Researcher: The target is peptide deformylase from the Parcubacteria group: MLPLIITPNEILRAVAKPAILPPTEEEIKLAQGLIEAMKHYHGIGLAAPQVNVSTRLIVVATAGEPTVYFNPEISKNSWRKIEMEEGCLSIPGVFGLVKRPARVLAKYFNLSGQEKEEWLDGMVARIYQHEVDHLNGILFTDKATKLISGQELLAQYGLG

The starting minibinder is: MRKEVEKILKLPLSKKEKREKIGKIFKEFLEKNSLEDYTEEEKKEARKQQNKLIDFVVEHDANPGAFIQ

Folding the sequences together gives this model.
């Protein structure tokens, strides 16, 4: 089981390095390890920096096998924004409201190294944006308009 | 939404029953916040994406708030 990184940790603030394409055997094993960690910690998304690997790789929950995104990008987003409650496995006990685009055009490479481009909506779009932020050293607490709970924990996490 | 889903996941219900209750919450969220100005094709794809997430949440006892809510 890959270890979960809890803030503060510099890797969560680093800009992750591009994954090698087509994905190497090592990167495929990392993707499988991320999926296992996400299930183990009962999450619905996970980014490689959260397991101490500075690589542009995220996974998002779906039925069957979670979707793996290598070098994920957001090439377009809707002008309509939605405010939603977010939390983070790497910031235990803190939840806040974050306003983000309702839809995003995701551009990424899959496990086979194929380039994909697709519109994401709803919760999937929200998860994708949250995980892509991790690859750029951005935590949801940076974007929160209001914390719902856990304000007292921010100091120990180096966030407040 | 987070607290509502957490509550349902803890109930002594079948996976089918949990899927129905959680699906209603997610459907209402998507209809209210995302689908208003969508084409029919966009609505179909959004519902498909959401259904896959709901299935994962129920199957793996995943907590929407453990990472984003």
């Amino acid at each position: 089981m890959l270890p979960l990184i809890i803030t503060p940790n510099e890797i969560l603030r680093a800009v992750a390095k591009p994954a090698i394409l087509p994905p190497t055997e090592e990167e495929i094993k990392l993707a499988q390890g991320l999926i296992e960690a996400m299930k183990h910690y009962h999450g619905i998304g996970l980014a490689a920096p959260q397991v101490n690997v500075s690589t542009r790789l995220i996974v998002v929950a779906t039925a069957g096998e979670p979707t793996v995104y290598f070098n994920p990008e957001i090439s377009k987003n809707s002008w309509r924004k939605i405010e939603m409650e977010e939390g983070c496995l790497s910031i235990p006990g803190v939840f806040g409201l974050v306003k983000r685009p309702a839809r995003v055009l995701a551009k990424y490479f899959n496990l086979s190294g194929q380039e994909k481009e697709e519109w994401l909506d709803g919760m999937v779009a929200r998860i994708y944006q949250h995980e892509v932020d991790h690859l750029n050293g951005i935590l949801f607490t940076d974007k929160a308009t209001k914390l719902i709970s856990g304000q007292e924990l921010l100091a120990q996490y180096g966030l407040g | 939404m987070r607290k509502e889903v957490e509550k349902i996941l803890k109930l002594p219900l079948s996976k089918k029953e949990k899927r129905e209750k959680i699906g209603k919450i997610f459907k209402e969220f998507l209809e209210k916040n995302s689908l208003e100005d969508y084409t029919e094709e966009e609505k179909k794809e959004a519902r498909k994406q959401q259904n896959k997430l709901i299935d994962f949440v129920v199957e793996h006892d995943a907590n929407p708030g453990a990472f984003i809510q």

Modeller: All structures and binding outcomes here are computed, not measured, and may be mistaken.

Researcher: What do the binder replacements Gln49→Leu, Leu53→Gln and Gln69→Tyr do?

Modeller: The first two sit in helix 3 and the third ends the tail. Their original contacts are unknown, as the starting binder cannot be reliably placed on the target. The mutant underperforms in silico and is dropped. Its placement is also uncertain, so contacts offer no explanation.

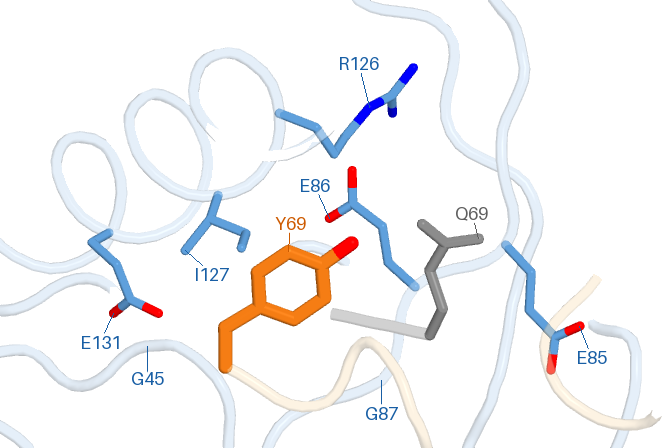
Gln69→Tyr near target Gly45, Arg126 and Glu131, with the old binder overlaid on the new pose, the old side chain gray, the new orange and target residues blue. Here and below, any dashes link polar atoms that lie close in one sampled model; the text goes by what most predictions agree on, which may be fewer bonds.

Researcher: And Ile68→Lys, in the tail?

Modeller: Ile68 has no dependable contacts to describe. In silico the mutant performs about the same, still without a settled position, so the starting design remains the parent sequence.

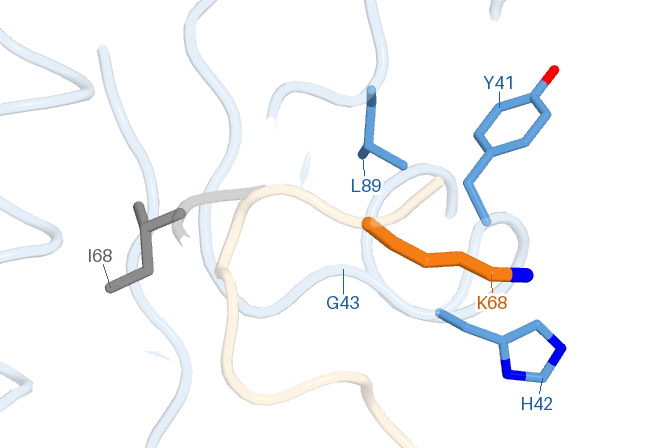
Ile68→Lys near target His42 and Leu89, with the old binder overlaid on the new pose.

Researcher: What about Arg47→Tyr?

Modeller: Arg47 is in helix 3, its partners likewise uncertain. This mutant far outperforms the parent sequence in silico and takes its place. The binder now has a defined pose, yet Tyr47 makes no consistent contact with the target. The benefit may be indirect, perhaps through the binder's own packing or the removal of a positive charge.

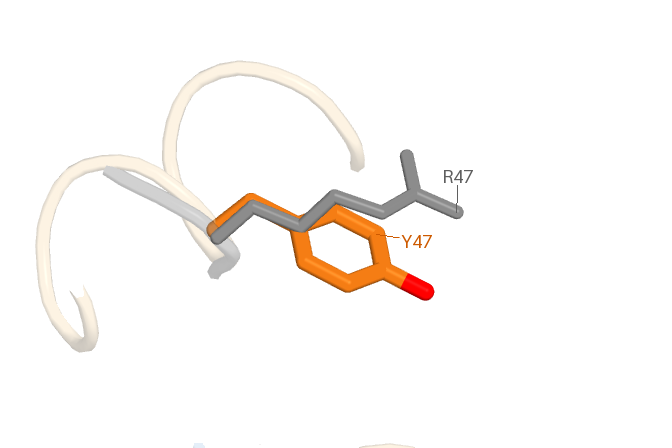
Arg47→Tyr, with no target residue close enough to draw.

Researcher: How does Ala46→Phe fare next door?

Modeller: Ala46 rests against target Asp121. The mutant underperforms badly in silico, and alanine stays. The defined pose is lost, suggesting that an aromatic ring cannot fit where helix 3 meets the target.

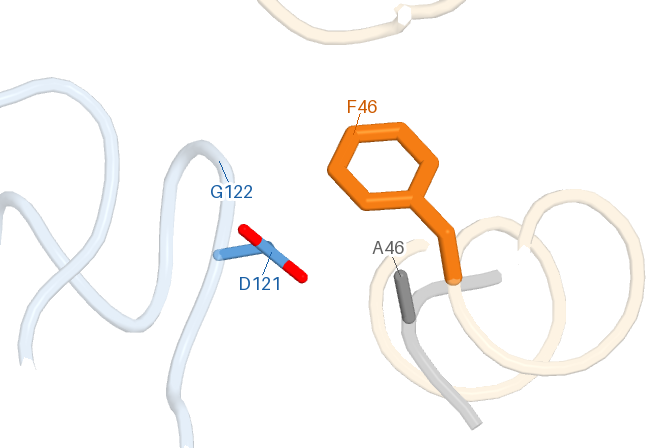
Ala46→Phe beside target Asp121 and Gly122.

Researcher: What happens with Asn33→Gln, Lys52→Glu, Ala66→Gly and Gln69→Phe?

Modeller: Loop residue Asn33 hydrogen-bonds to target Arg80 and touches Ala102, while Lys52 in helix 3 meets target Thr62 and Ala63. In the tail, Ala66 has no stable partner, and Gln69 contacts target Cys88, His130 and Glu131. The combination outperforms the parent sequence in silico, and all four replacements carry forward.

Phe69 nestles among target Ile44, Met84, Glu86, Met123, Arg126, Ile127 and His130, with backbone hydrogen bonds to Gly87 and Leu89. Binder Glu52 gains a hydrogen bond to target Thr62, binder Gln33 keeps only target Ala102, and binder Gly66 grazes the surface. Burying a ring in a largely hydrophobic pocket plausibly helps, but no replacement is isolated here.

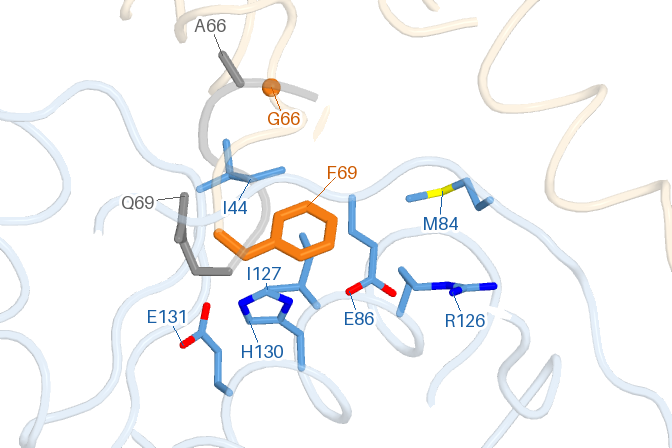
Gln69→Phe and Ala66→Gly with target Ile44, Met84, Ile127 and His130.

Researcher: And Arg2→Asn, Gln33→Glu, Ala62→Gln and Phe67→Tyr?

Modeller: Arg2 in helix 1 forms a salt bridge with target Glu85 and lies against Phe95. Binder Gln33 touches target Ala102. In the tail, Ala62 grazes target His42 and Ile44, while binder Phe67 meets target Met84 and Gly87. In silico, this set underperforms by a wide margin and is discarded.

The salt bridge disappears, Glu33 sits near negatively charged target Asp121, Gln62 has no lasting contact, and Tyr67 moves to target Ile44. Poorer charge matching is a likely contributor.

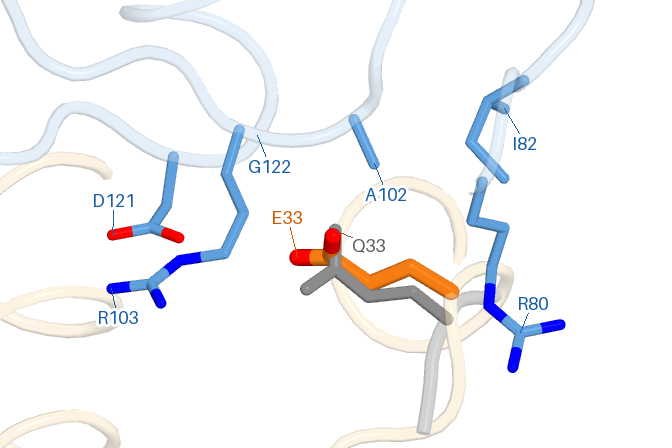
Gln33→Glu near target Arg80, Ala102 and Asp121.

Researcher: What of Ser34→Gly, Leu35→Ile, His60→Asn and Asn63→Tyr?

Modeller: In the loop after helix 2, Ser34 brushes target Arg80, and Leu35 has no regular partner. His60 in helix 3 leans on target Lys39, and Asn63 in the tail shares a backbone hydrogen bond with target His42. The mutant underperforms in silico and is not kept.

Gly34 and Ile35 behave like their predecessors, but Asn60 and Tyr63 make only glancing contacts. Loosening this edge may outweigh a new salt bridge from binder Glu42 to target Arg103.

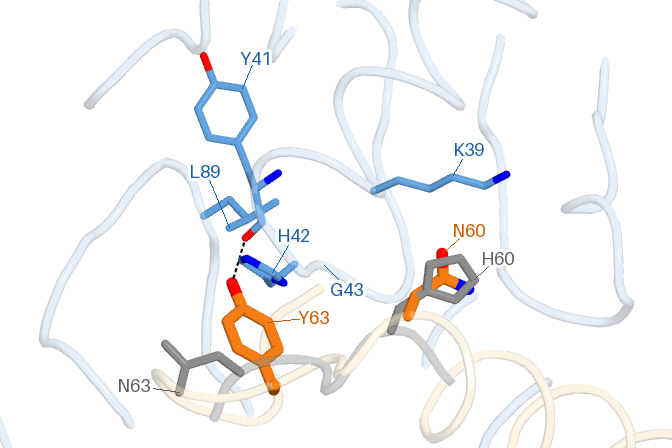
Asn63→Tyr and His60→Asn near target Lys39 and His42.

Researcher: How about Leu30→Glu, Asp61→Tyr and Ala62→Leu?

Modeller: Leu30 in helix 2 presses against target Asp121, and the two tail residues lightly touch target His42. The mutant falls away, greatly underperforming the parent sequence in silico. It has no reliable pose. Repulsion between Glu30 and target Asp121 is one possibility, and crowding by the larger tail residues is another.

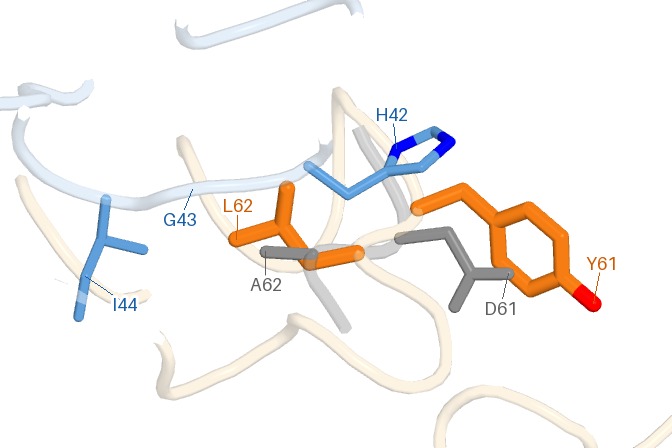
Asp61→Tyr and Ala62→Leu near target His42, Gly43 and Ile44.

Researcher: What does Phe29→Ser do alone?

Modeller: From helix 2, Phe29 covers target Ile82, Met84, Gly122 and Met123. Serine underperforms in silico, so phenylalanine stays. Ser29 only skims target Ile82 and Met84, and is probably too small and polar to bury this hydrophobic patch.

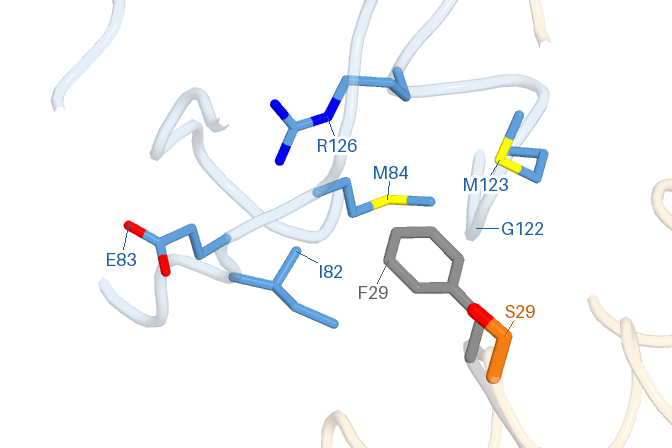
Phe29→Ser facing target Ile82, Met84 and Met123.

Researcher: And Gln49→Trp?

Modeller: Gln49 in helix 3 hydrogen-bonds to the target backbone at Trp119 and Asp121, and touches Leu120 and Val124 there. This replacement underperforms severely in silico and is rejected. Trp49 retains only target Val124, and helix 2 loses contacts too. The bulky ring apparently cannot reproduce the amide's hydrogen bonds.

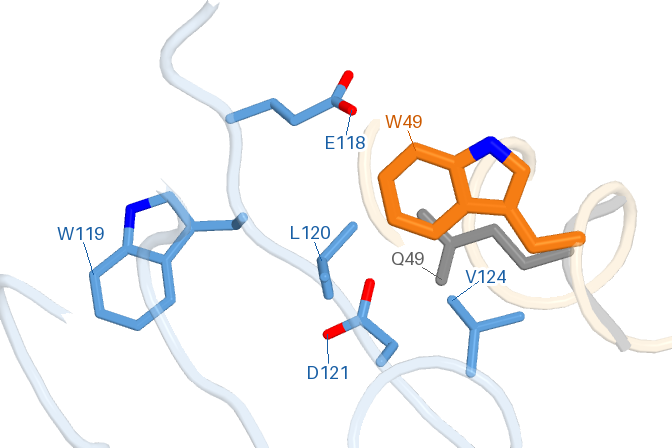
Gln49→Trp near target Trp119, Asp121 and Val124.

Researcher: What comes of Glu42→Asp, Phe56→Ile and Ala62→Glu?

Modeller: In helix 3, Glu42 brushes target Arg103, while Phe56 spreads across target Met38, Lys39, Ile44, Ala61 and Thr62. Binder Ala62 skims target His42 and Ile44. The parent sequence stays, far outperforming this mutant in silico.

The pose shifts. Asp42 forms a salt bridge with target Arg80, but Ile56 misses target Met38 and Lys39, and binder Glu62 finds no stable partner. Losing the ring's reach may matter, though the three effects cannot be separated.

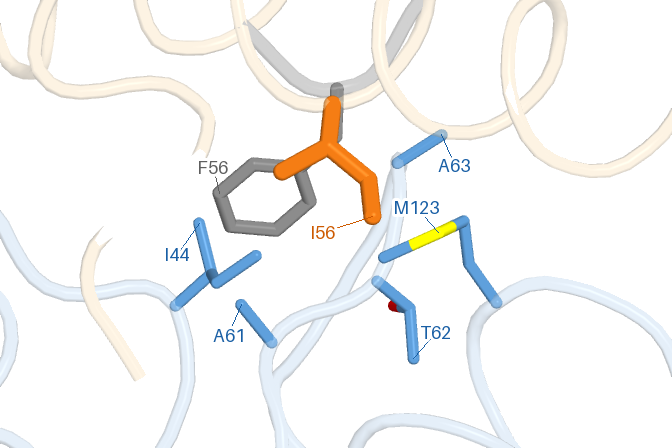
Phe56→Ile near target Ile44, Ala61 and Thr62, with the old binder overlaid on the new pose.

Researcher: How does Ile68→Leu compare?

Modeller: Ile68 now shares a backbone hydrogen bond with target Ile44 and sits against target Cys88, Leu89 and Phe95. The two designs are about level in silico, and isoleucine is retained. Leu68 keeps that bond and similar packing, trading target Cys88 for Gly87, which fits a conservative exchange.

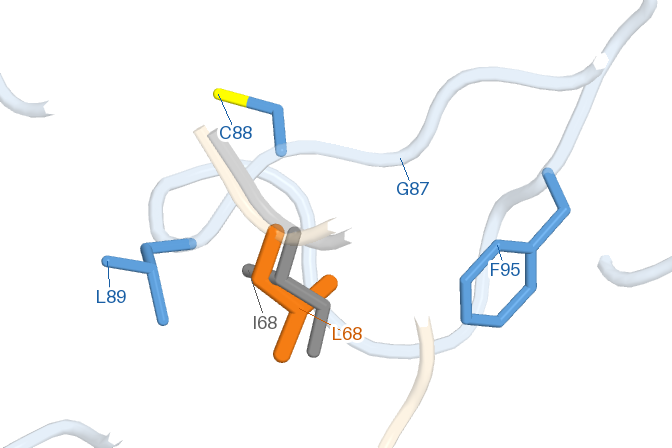
Ile68→Leu beside target Gly87, Cys88, Leu89 and Phe95.

Researcher: What about Gln49→Glu, Gln50→Met, Leu53→Phe and Phe69→Asn?

Modeller: Between them, the two helix 3 glutamines hydrogen-bond to the target backbone at Trp119, Asp121 and Met123. Binder Leu53 fits among target Ile44, Ala61, Met123, Val124 and Ile127, and binder Phe69 fills its pocket. In silico the mutant underperforms heavily, and nothing is carried forward.

Glu49 and Met50 lose those hydrogen bonds, Phe53 misses target Ala61 and Val124, and Asn69 makes only faint contacts. Polar anchoring and hydrophobic burial probably both suffer.

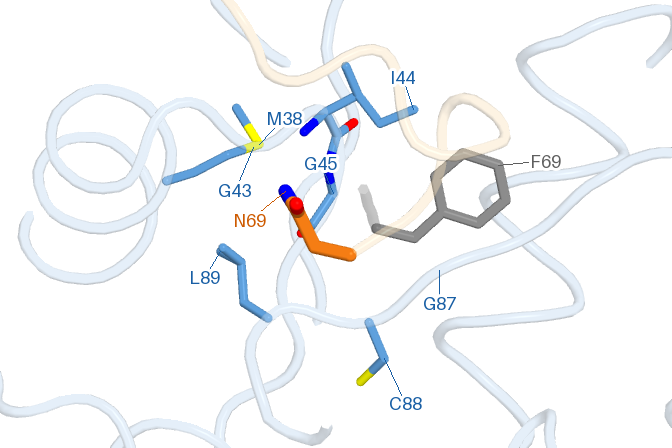
Phe69→Asn near target Ile44, Gly87 and Leu89.

Researcher: And Tyr38→Asp, in the loop before helix 3?

Modeller: Tyr38 lies against target Arg103 and Asp121, hydrogen-bonding to both. Aspartate underperforms sharply in silico, so tyrosine remains. Asp38 makes a salt bridge with target Arg103 but brings its negative charge close to Asp121. A neutral hydroxyl can partner both of these oppositely charged residues, whereas a carboxylate likely repels one.

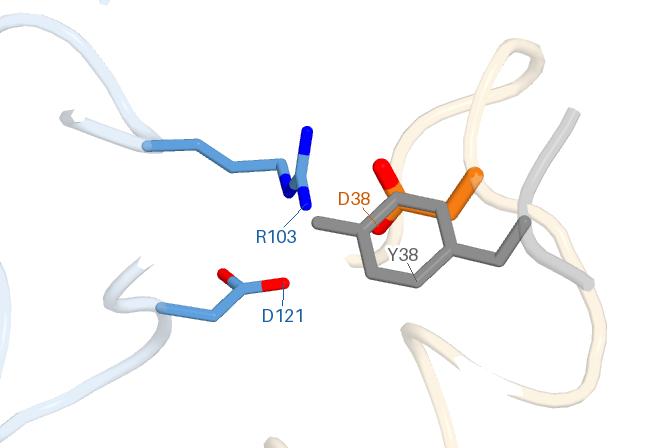
Tyr38→Asp beside target Arg103 and Asp121.

Researcher: What do Leu11→Ser, Ile54→Thr and Ile68→Lys do?

Modeller: Neither Leu11, in a loop, nor Ile54, in helix 3, consistently touches the target. Ile68 meets target Ile44, Cys88, Leu89 and Phe95. The mutant outperforms in silico and becomes the parent sequence.

Ser11 and Thr54 stay out of the interface, and Lys68 keeps the backbone bond to target Ile44 and the packing against Leu89. Elsewhere, binder Phe56 gains target Pro66 and binder Asp61 hydrogen-bonds to target His42, while other contacts go, including binder Glu52's hydrogen bond to target Thr62. These exchanges do not clearly explain the gain, and no single replacement can be credited.

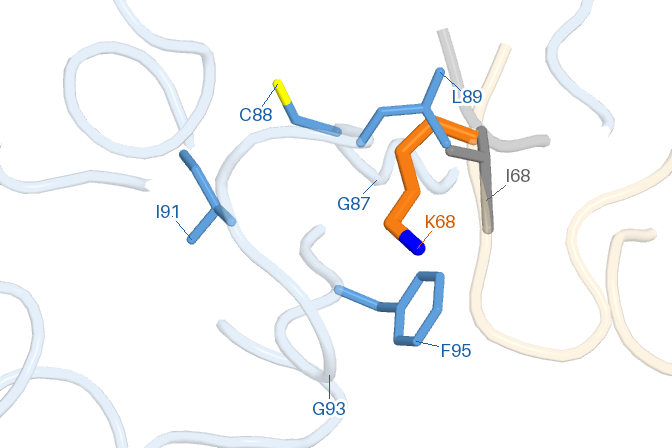
Ile68→Lys near target Cys88, Leu89 and Phe95.

Researcher: And Glu52→Asn?

Modeller: Glu52 in helix 3 rests on target Thr62 and Ala63, with a backbone hydrogen bond to the latter. Performance is essentially unchanged in silico, so glutamate stays. Asn52 touches both residues and bonds to the backbone of target Thr62 instead, suggesting that charge is not essential here.

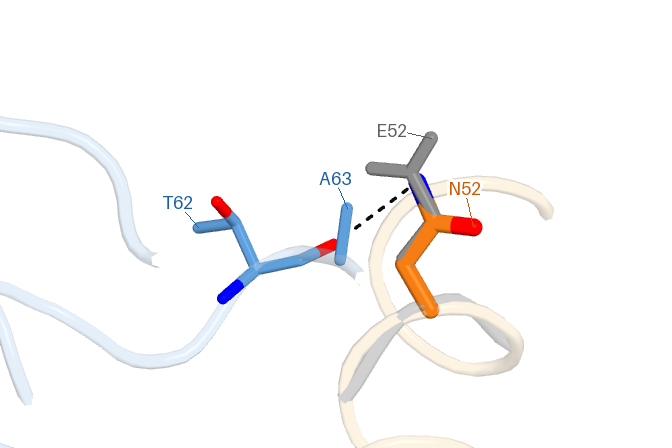
Glu52→Asn beside target Thr62 and Ala63.

Researcher: Which design is best overall?

Modeller: It carries Leu11→Ser, Asn33→Gln, Arg47→Tyr, Lys52→Glu, Ile54→Thr, Ala66→Gly, Ile68→Lys and Gln69→Phe. It far outperforms the start in silico, with a confidently predicted interface. Its sequence is: MRKEVEKILKSPLSKKEKREKIGKIFKEFLEKQSLEDYTEEEKKEAYKQQNELTDFVVEHDANPGGFKF

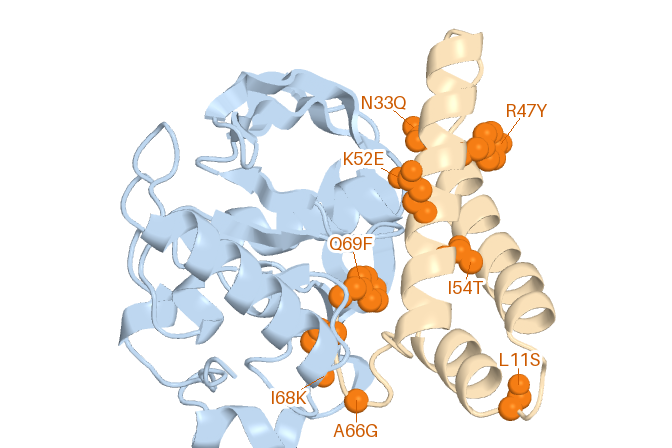
The whole final complex, with the target pale blue, the binder pale orange and side chains that differ from the start as orange spheres.

Researcher: What does this target want from a binder?

Modeller: The predictions favor hydrophobic side chains over its nonpolar patches: Phe29 on target Ile82, Met84 and Met123; Leu53 and Phe69 on target Ile44 and Ile127; and Phe56 reaching target Met38 and Lys39. Of these binder residues, only Phe29 is tested alone.

Around target Asp121, they favor neutral hydrogen-bonding groups on the binder, namely Tyr38, Gln49 and probably Gln50, beside a small Ala46. They also prefer Tyr47 to arginine, though it has no steady target partner. Binder Arg2's salt bridge to target Glu85 may help, while positions 52 and 68 tolerate some variety.

They disfavor acidic side chains near target Asp121, bulky rings at binder positions 46 and 49, and small polar residues in place of the binder's interface aromatics.